# A helical minibinder against an Acidimicrobiales pilus assembly protein

The target is a pilus assembly protein from Acidimicrobiales, or possibly one domain of it: MVTMLTVIVQFGLYFHLRTVAHTAARHGIDHVRVVDGSTDEGIATANEFLDQSGRSLDDRQVAAERGATTSTMTVAGNVVSVVPGLSLRVEVTVDAPTERVTP

The starting design is an 87-residue minibinder: SEEEIFKIFIKAEREENRYFKKISKLDRKIAKIYSRMRREAKSMSKKEYKKAIEKIIKLKEKIIKLDKKISKVEREAIKEMLKEVNN

The two are predicted to dock like this:
């Protein structure tokens, strides 16, 4: 009975942190896709958001790629565990069109 | 039961994935509008620019509604899980 309530809390935390990760990725990719953008700037933006709102994500990984036509960003991390032995991992990927220099 | 709680969790996660996909499509539409505005800046009238901005605002409003639906999915899932504790 007590363990079921703790599991529910763990799932609630997962939902919250997945939404935070998705928001961080959406903010960061805007810095990757623009003409003067960079993957480093996008990663920094996403990490800054996560530092403010997603500190319960452990082993955080933020990666970005500026492709020729499509830019991507992935935010991942482990949800802080409140249930011993229950480890949930968030991994979200967003994509956007890469803005290119117009001739 | 714990099994039912896991089933509720998986169902909620799948439903949220659907909404995240819809948000991604709207974000891509917004990005395309911005790119077109930049590409065609010299040939677009003030009226055309205003229409493009208004379209972006409407798309952002749709995203806000989807964010609210995601929050509702989470709340409903937690409530349903709590009912399982009381069984």

The site runs along a helical face of the target, from a hydrophobic stretch (Met4, Leu5, Val7, Ile8, Phe11, Gly12, Tyr14, Phe15) into a polar one (Arg18, Thr19, His22, Arg26, Arg33). Beyond it lie Asp95 and Pro97 on a strand, and Glu99 and Thr102 in a loop. The binder's helix 1 spans the site, while helix 2 lies against the hydrophobic end.

All structures and binding effects described here are computational predictions, with no experimental measurement behind them. Each variant is built on and compared with the reference, meaning the best design so far.

## The two ends of the interface

When K32R, L82F and V85A are introduced into the starting design, predicted binding improves. On helix 2, Leu82 only grazes target Leu5 and Ile8, whereas the larger Phe82 rests against both. Ala85 keeps the valine's contact with target Met4 but gives up Leu5, and Arg32 on helix 1 has no lasting partner. Better coverage by the ring plausibly outweighs a lost salt bridge from binder Glu13 to target Arg18, although no mutation is tested alone. This variant becomes the reference.

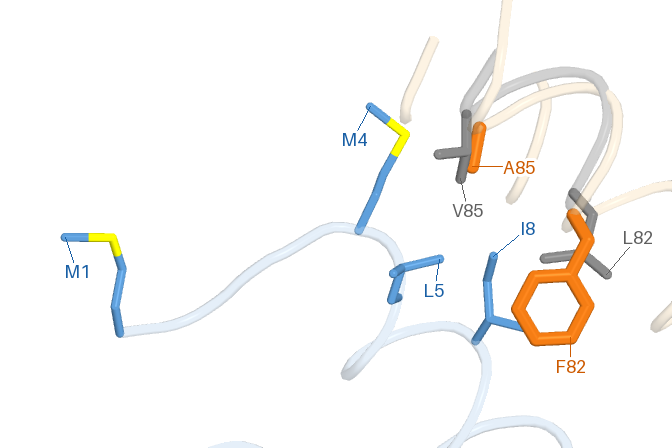
V85A and L82F beside target Met1, Met4, Leu5 and Ile8, with old side chains in gray, new ones in orange and target residues in blue. Each close-up shows one of several predicted models, with close polar atoms joined by dashes; the text follows the consensus of the predictions, so the two can differ.

Combining I5V and A31Q on helix 1 disfavors modelled binding. Ile5 touches target Met4, Ile8 and Phe11, but the shorter valine no longer reaches Ile8. Gln31 hydrogen-bonds to target Asp30 and Arg33, yet leaves Pro97. The polar gain apparently does not repay the lost nonpolar contacts, and the reference stands.

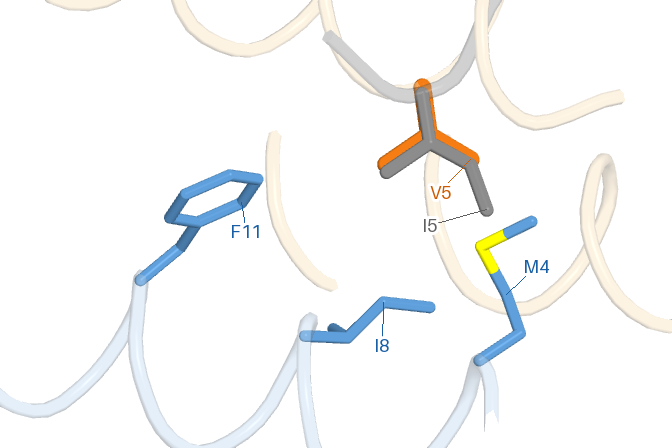
I5V with target Met4, Ile8 and Phe11.

Judged against the reference, R32Y with R38W confers greatly diminished predicted binding. Position 32 has no stable contact with either side chain. Arg38, despite lying near the like charge of target Arg33, forms a salt bridge with target Glu99, which the neutral tryptophan merely brushes. Losing this pair is the likeliest cause, and both mutations are dropped.

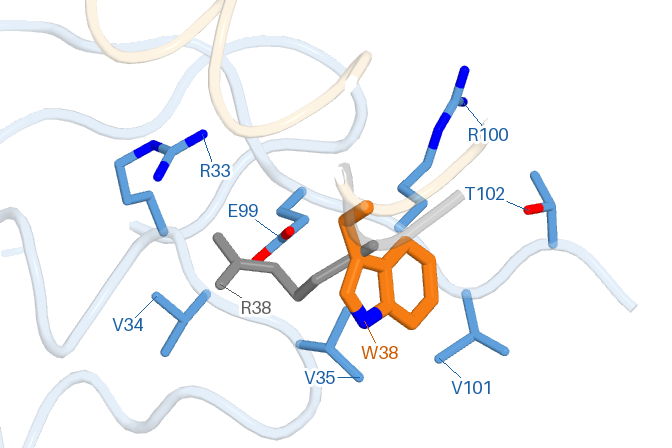
R38W among target Arg33, Val34, Glu99 and Thr102.

## Helix 1 and the target's arginines

When E13R and A31L enter the reference, predicted binding declines sharply, and the pair is discarded. No reliable bound structure emerges, so only the old contacts offer clues. Glu13 hydrogen-bonds to target Tyr14, and an arginine here would bring positive charge near target Arg18. Ala31 sits against target Arg33 and Pro97, where leucine may lack room.

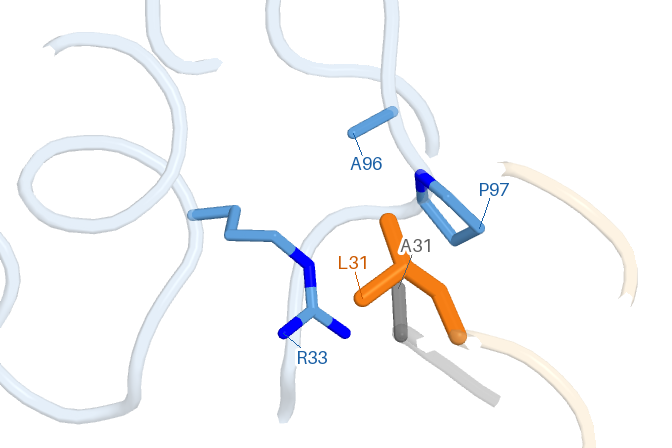
A31L with target Arg33, Ala96 and Pro97.

The helix 1 mutations E2L, N17I and D27T disfavor computed binding. Position 2 moves from target Met4 to Val7. Ile17 cannot make the asparagine's hydrogen bond to target Arg18, and Thr27 loses the aspartate's salt bridge to target Arg26. Binder Glu13 and Asp67 pick up these arginines, seemingly without making up the deficit, and the reference is unchanged.

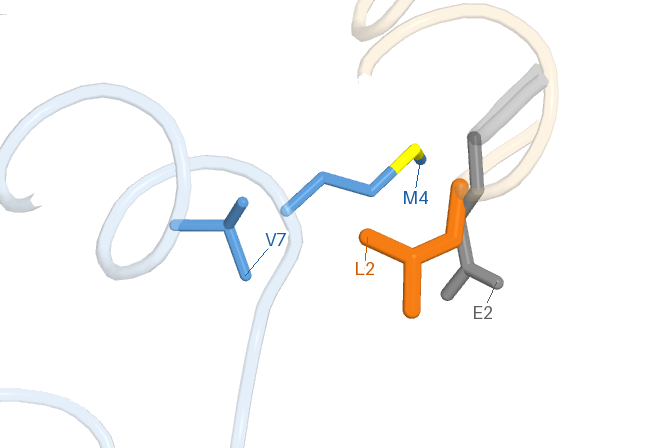
E2L beside target Met4 and Val7.

Relative to the reference, F9M, A31D and A85S give much weaker predicted binding and are set aside. The complex cannot be modelled with confidence, which leaves the cause open. The mutations remove a ring from target Phe11, Tyr14 and Phe15, place a charge beside target Pro97, and set a hydroxyl near target Met4.

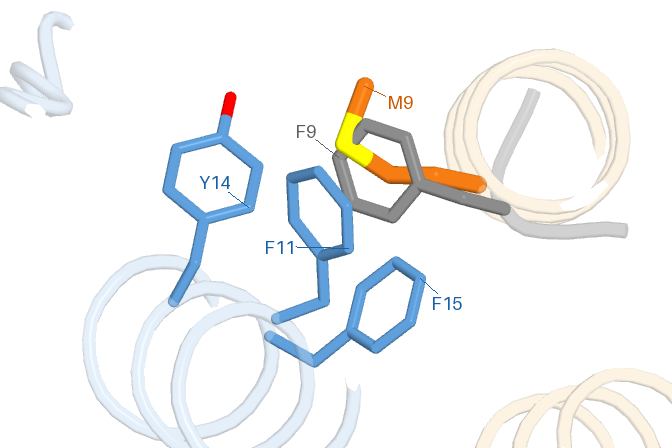
F9M with target Phe11, Tyr14 and Phe15.

With I23T and A31S introduced, expected binding declines. Ile23 lies against target Arg26, whose long side chain offers nonpolar surface, and the smaller threonine loses that contact. Ser31 still touches target Arg33, but the backbone hydrogen bond to it and the contact with target Pro97 disappear. Either change could be responsible, and neither is kept.

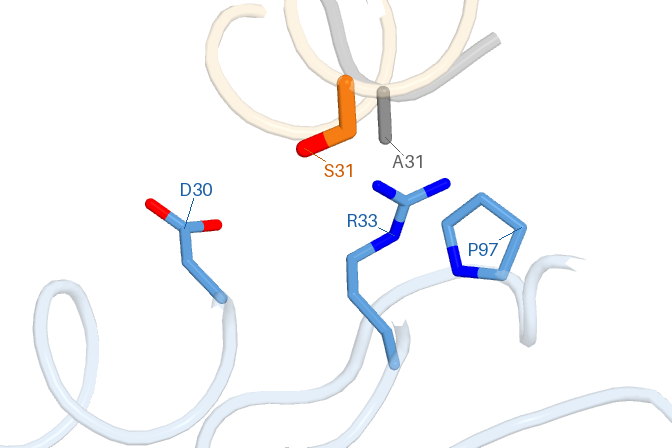
A31S near target Asp30, Arg33 and Pro97.

N17D on helix 1, together with D67E on helix 2, favors predicted binding. Asp17 turns a hydrogen bond with target Arg18 into a salt bridge, with almost no change in size. Glu67, one methylene longer than the unengaged aspartate, reaches target Arg26 to form another. Both suit this positively charged stretch, and they pass together into the new reference.

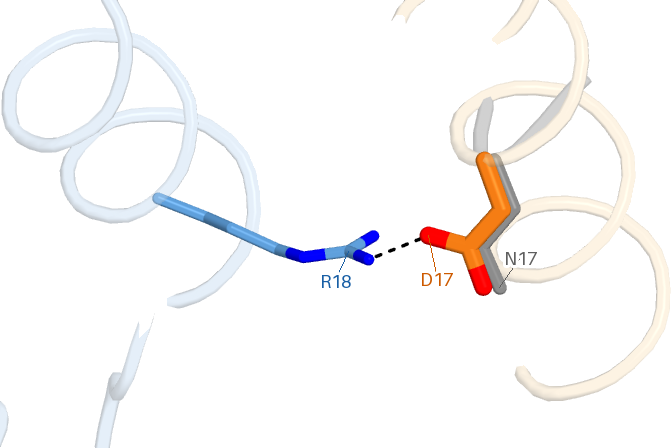
N17D beside target Arg18.

Compared with this reference, F9M, E13Y and S35Y confer far weaker modelled binding and are rejected. Met9 meets the same three target aromatics as the phenylalanine, though perhaps less snugly. Tyr13 stays against target Tyr14 and Arg18 but loses the hydrogen bond to Tyr14, while Tyr35 forfeits the serine's bonds to target Arg33 and Glu99. Added bulk seems a poor substitute for these polar links.

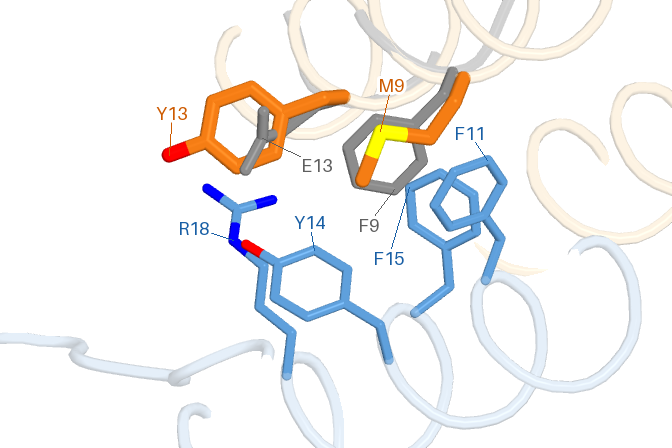
F9M and E13Y with target Phe11, Tyr14, Phe15 and Arg18.

## The surface around target Phe15

When helix 2 receives E74D, I78L and F82P, predicted binding falls steeply. Asp74 remains against target Phe15 but loses the glutamate's hydrogen bond to target Thr19. Leu78 hardly reaches target Ile8, and Pro82 abandons both Leu5 and Ile8. Proline may also distort the helix, since it lacks a backbone amide hydrogen. The reference is retained.

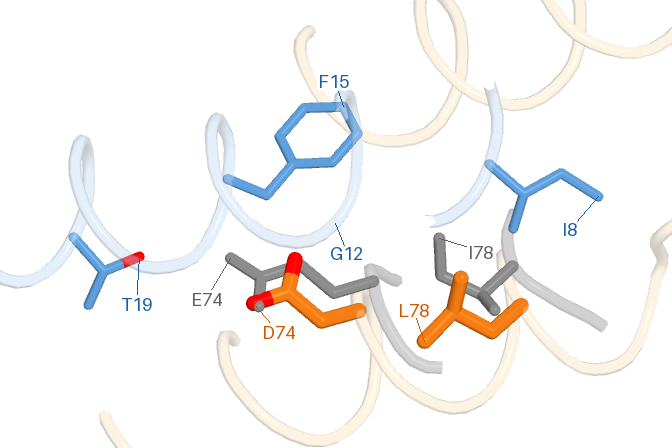
E74D and I78L with target Ile8, Gly12, Phe15 and Thr19.

E2L and E74I, one on each helix, favor computed binding. Glu2 only skims target Met4, whereas Leu2 settles on target Val7. Ile74 replaces a charged side chain against target Phe15 with a hydrocarbon, probably a better match for the ring. It cannot hydrogen-bond to target Thr19, but binder Glu16 takes over that role, and binder Glu13 gains a contact with Phe15 and a salt bridge to Arg18. Both mutations join the reference. The earlier decline involving E2L may therefore reflect its companion mutations.

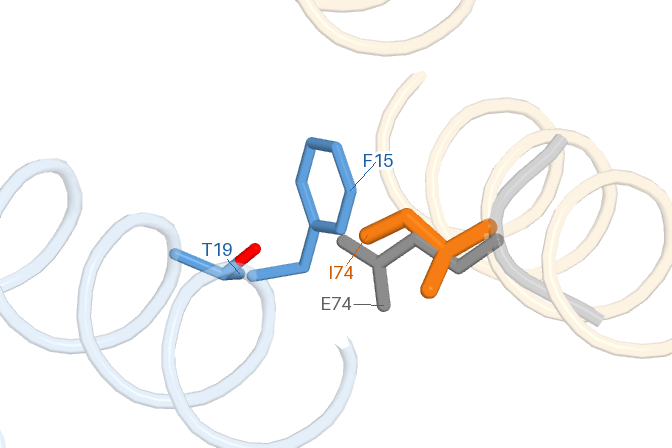
E74I beside target Phe15 and Thr19.

Judged against the updated reference, R28A, I74N and R75A confer diminished predicted binding and are not adopted. Ala28 touches target Pro97 but surrenders the arginine's salt bridge to target Asp95. Asn74 puts a polar amide against target Phe15, and binder Glu16 loses its bond to target Thr19. Position 75 has no persistent contact before or after, so the other two changes are the likelier causes.

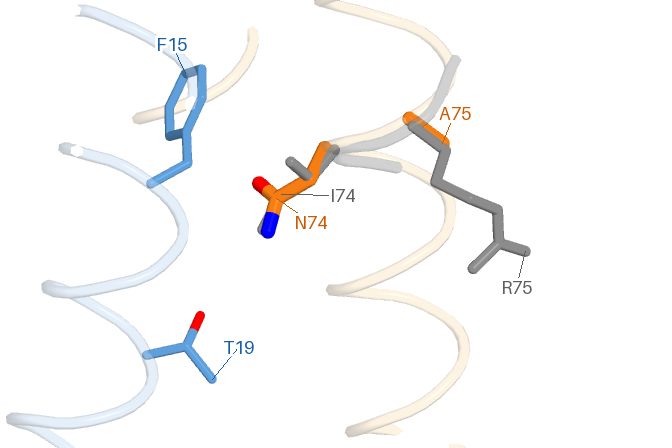
I74N and R75A with target Phe15 and Thr19.

When I74N is instead paired with F82L, modelled binding again declines, leaving the reference in place. Leu82 holds target Ile8 but not Leu5. As in the previous variant, Asn74 stays on target Phe15 while binder Glu13 leaves that ring and binder Glu16 releases target Thr19. The repetition suggests that Ile74 helps position these helix 1 residues.

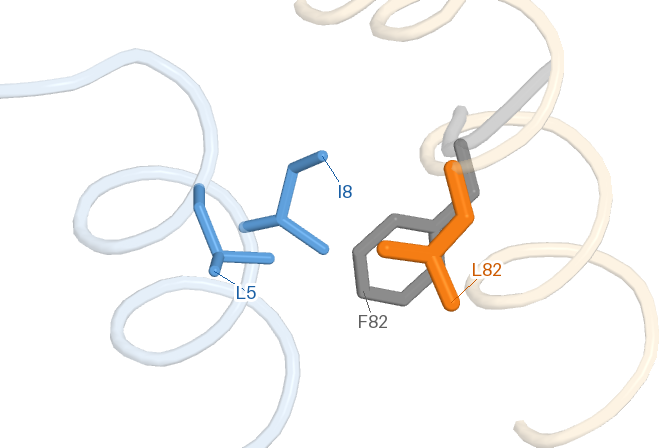
F82L beside target Leu5 and Ile8.

E16W and A85Y within the binding region disfavor predicted binding. Trp16 spreads over target Arg18, Thr19 and His22 and still hydrogen-bonds to Thr19, but the salt bridge to Arg18 is gone. Tyr85 extends from target Met4 to Leu5 and Ile8. The broader contact apparently does not offset the lost charge pair or possible crowding, and neither mutation is carried forward.

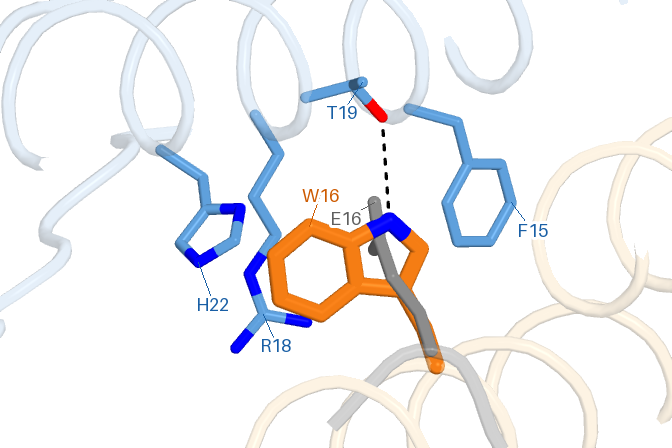
E16W among target Phe15, Arg18, Thr19 and His22.

Against the reference, F9D with I74S gives greatly reduced computed binding. Asp9 loses target Tyr14 and sets a carboxylate against target Phe11 and Phe15, where shedding its water is probably costly. Ser74 still touches Phe15 but offers little nonpolar surface. Binder Ala77 and Ile78 gain contacts nearby, yet the variant is not retained.

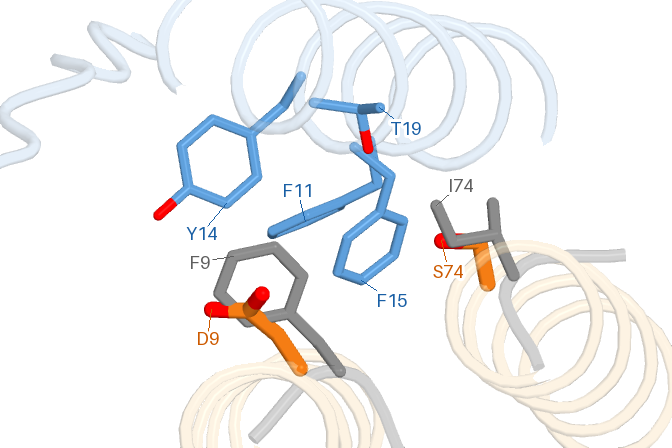
F9D and I74S with target Phe11, Tyr14, Phe15 and Thr19.

## The patch around target Met4 and Ile8

When L2Y and M81L are introduced, predicted binding declines and the reference stands. Tyr2 does not maintain the leucine's contact with target Val7. Met81 spans target Ile8 and Phe11, whereas the shorter, branched leucine reaches only Phe11. Binder Ile5 also leaves Ile8, suggesting looser packing across the patch.

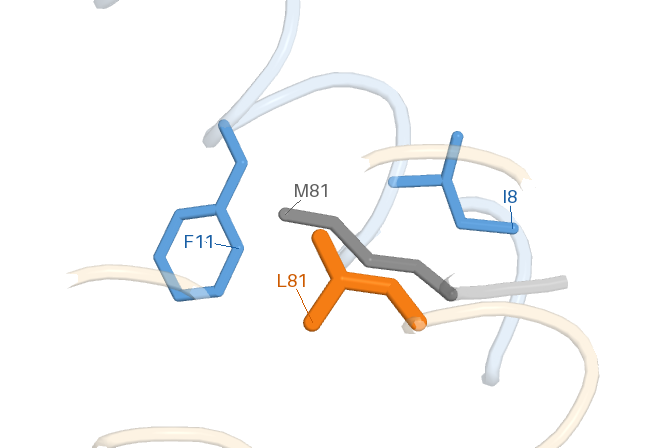
M81L beside target Ile8 and Phe11.

F9M, I78M and M81F strongly disfavor modelled binding and are discarded. All three positions keep their target partners, and Met78 adds Gly12, so their own contacts do not explain the drop. Elsewhere, binder Leu2, Ile5 and Glu13 lose target Val7, Ile8 and Tyr14, respectively. The reshaped cluster may seat helix 1 differently.

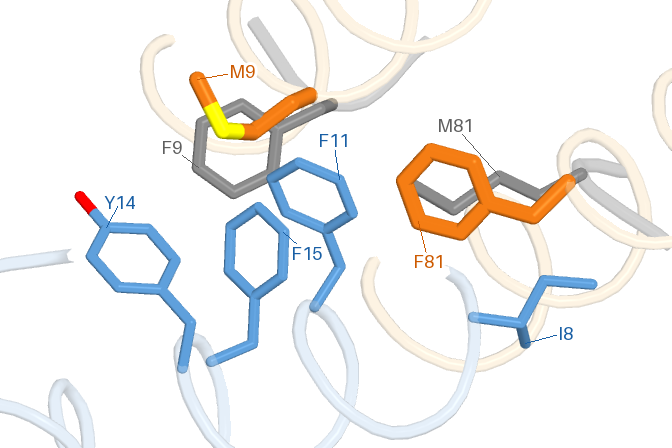
F9M and M81F with target Ile8, Phe11, Tyr14 and Phe15.

Judged against the reference, I63W and I78T on helix 2 confer much poorer predicted binding. Trp63 leans on target Arg26, which the isoleucine scarcely touched, but the salt bridges from binder Glu67 to Arg26 and from binder Glu13 to target Arg18 vanish. The smaller, polar Thr78 nearly loses target Ile8. Displaced charge pairs and weaker packing could both contribute, and the reference is kept.

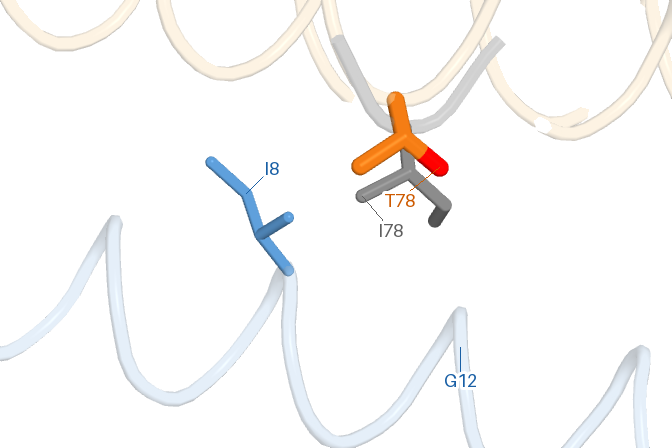
I78T beside target Ile8 and Gly12.

With S1V, D27W and A85F introduced, expected binding declines sharply, and the variant is rejected. Position 1 remains marginal to target Met4, while Phe85 adds target Met1. Trp27 lies against target Arg26 but cannot form the aspartate's salt bridge, and binder Ile23 loses that arginine too. Once more, an aromatic contact seems not to replace a charge pair.

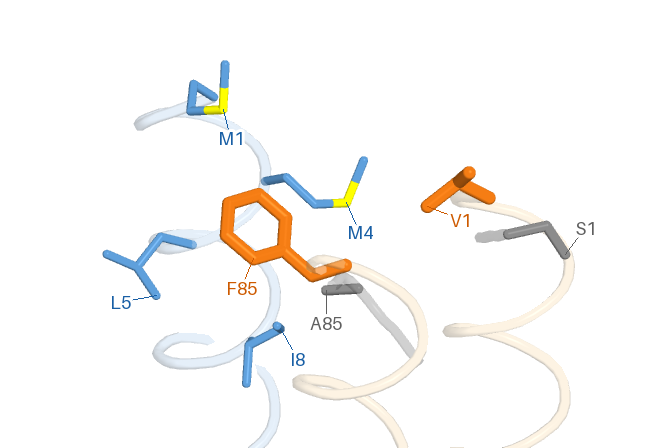
A85F and S1V with target Met1, Met4, Leu5 and Ile8.

## What the target asks of a binder

The best design carries E2L, N17D, K32R, D67E, E74I, L82F and V85A. It has a confidently modelled interface and is predicted to bind far better than the starting design.

Its sequence is: SLEEIFKIFIKAEREEDRYFKKISKLDRKIARIYSRMRREAKSMSKKEYKKAIEKIIKLKEKIIKLEKKISKVIREAIKEMFKEANN

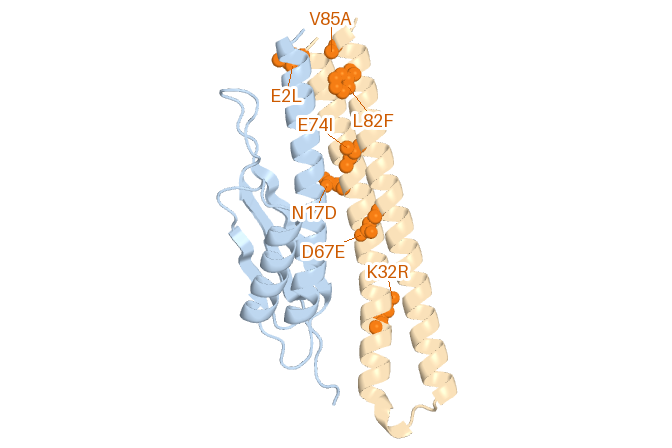
The whole final complex, with the target in pale blue, the binder in pale orange and side chains that differ from the start as orange spheres.

Because every variant combines mutations, preferences at single positions are inferences. At the hydrophobic end, the predictions favor closely fitted nonpolar side chains. Binder Phe9 meets target Phe11, Tyr14 and Phe15, with binder Ile74 also on Phe15. Binder Ile5, Ile78, Met81 and Phe82 surround target Ile8, and binder Leu2 covers target Val7.

Along the polar stretch, the predictions favor complementary charge. Binder Glu13, Glu16 and Asp17 pair with target Arg18, and binder Asp27 and Glu67 with target Arg26, supported by binder Ile23. At the far end the charges reverse, with binder Arg28 and Arg38 meeting target Asp95 and Glu99. Alanine appears to suit binder positions 31 and 85, beside target Pro97 and Met4.

The predictions argue against trading salt bridges for bulky aromatics, replacing binder Phe9, shortening or making polar the side chains of the hydrophobic cluster, enlarging those two alanines, or placing proline within helix 2.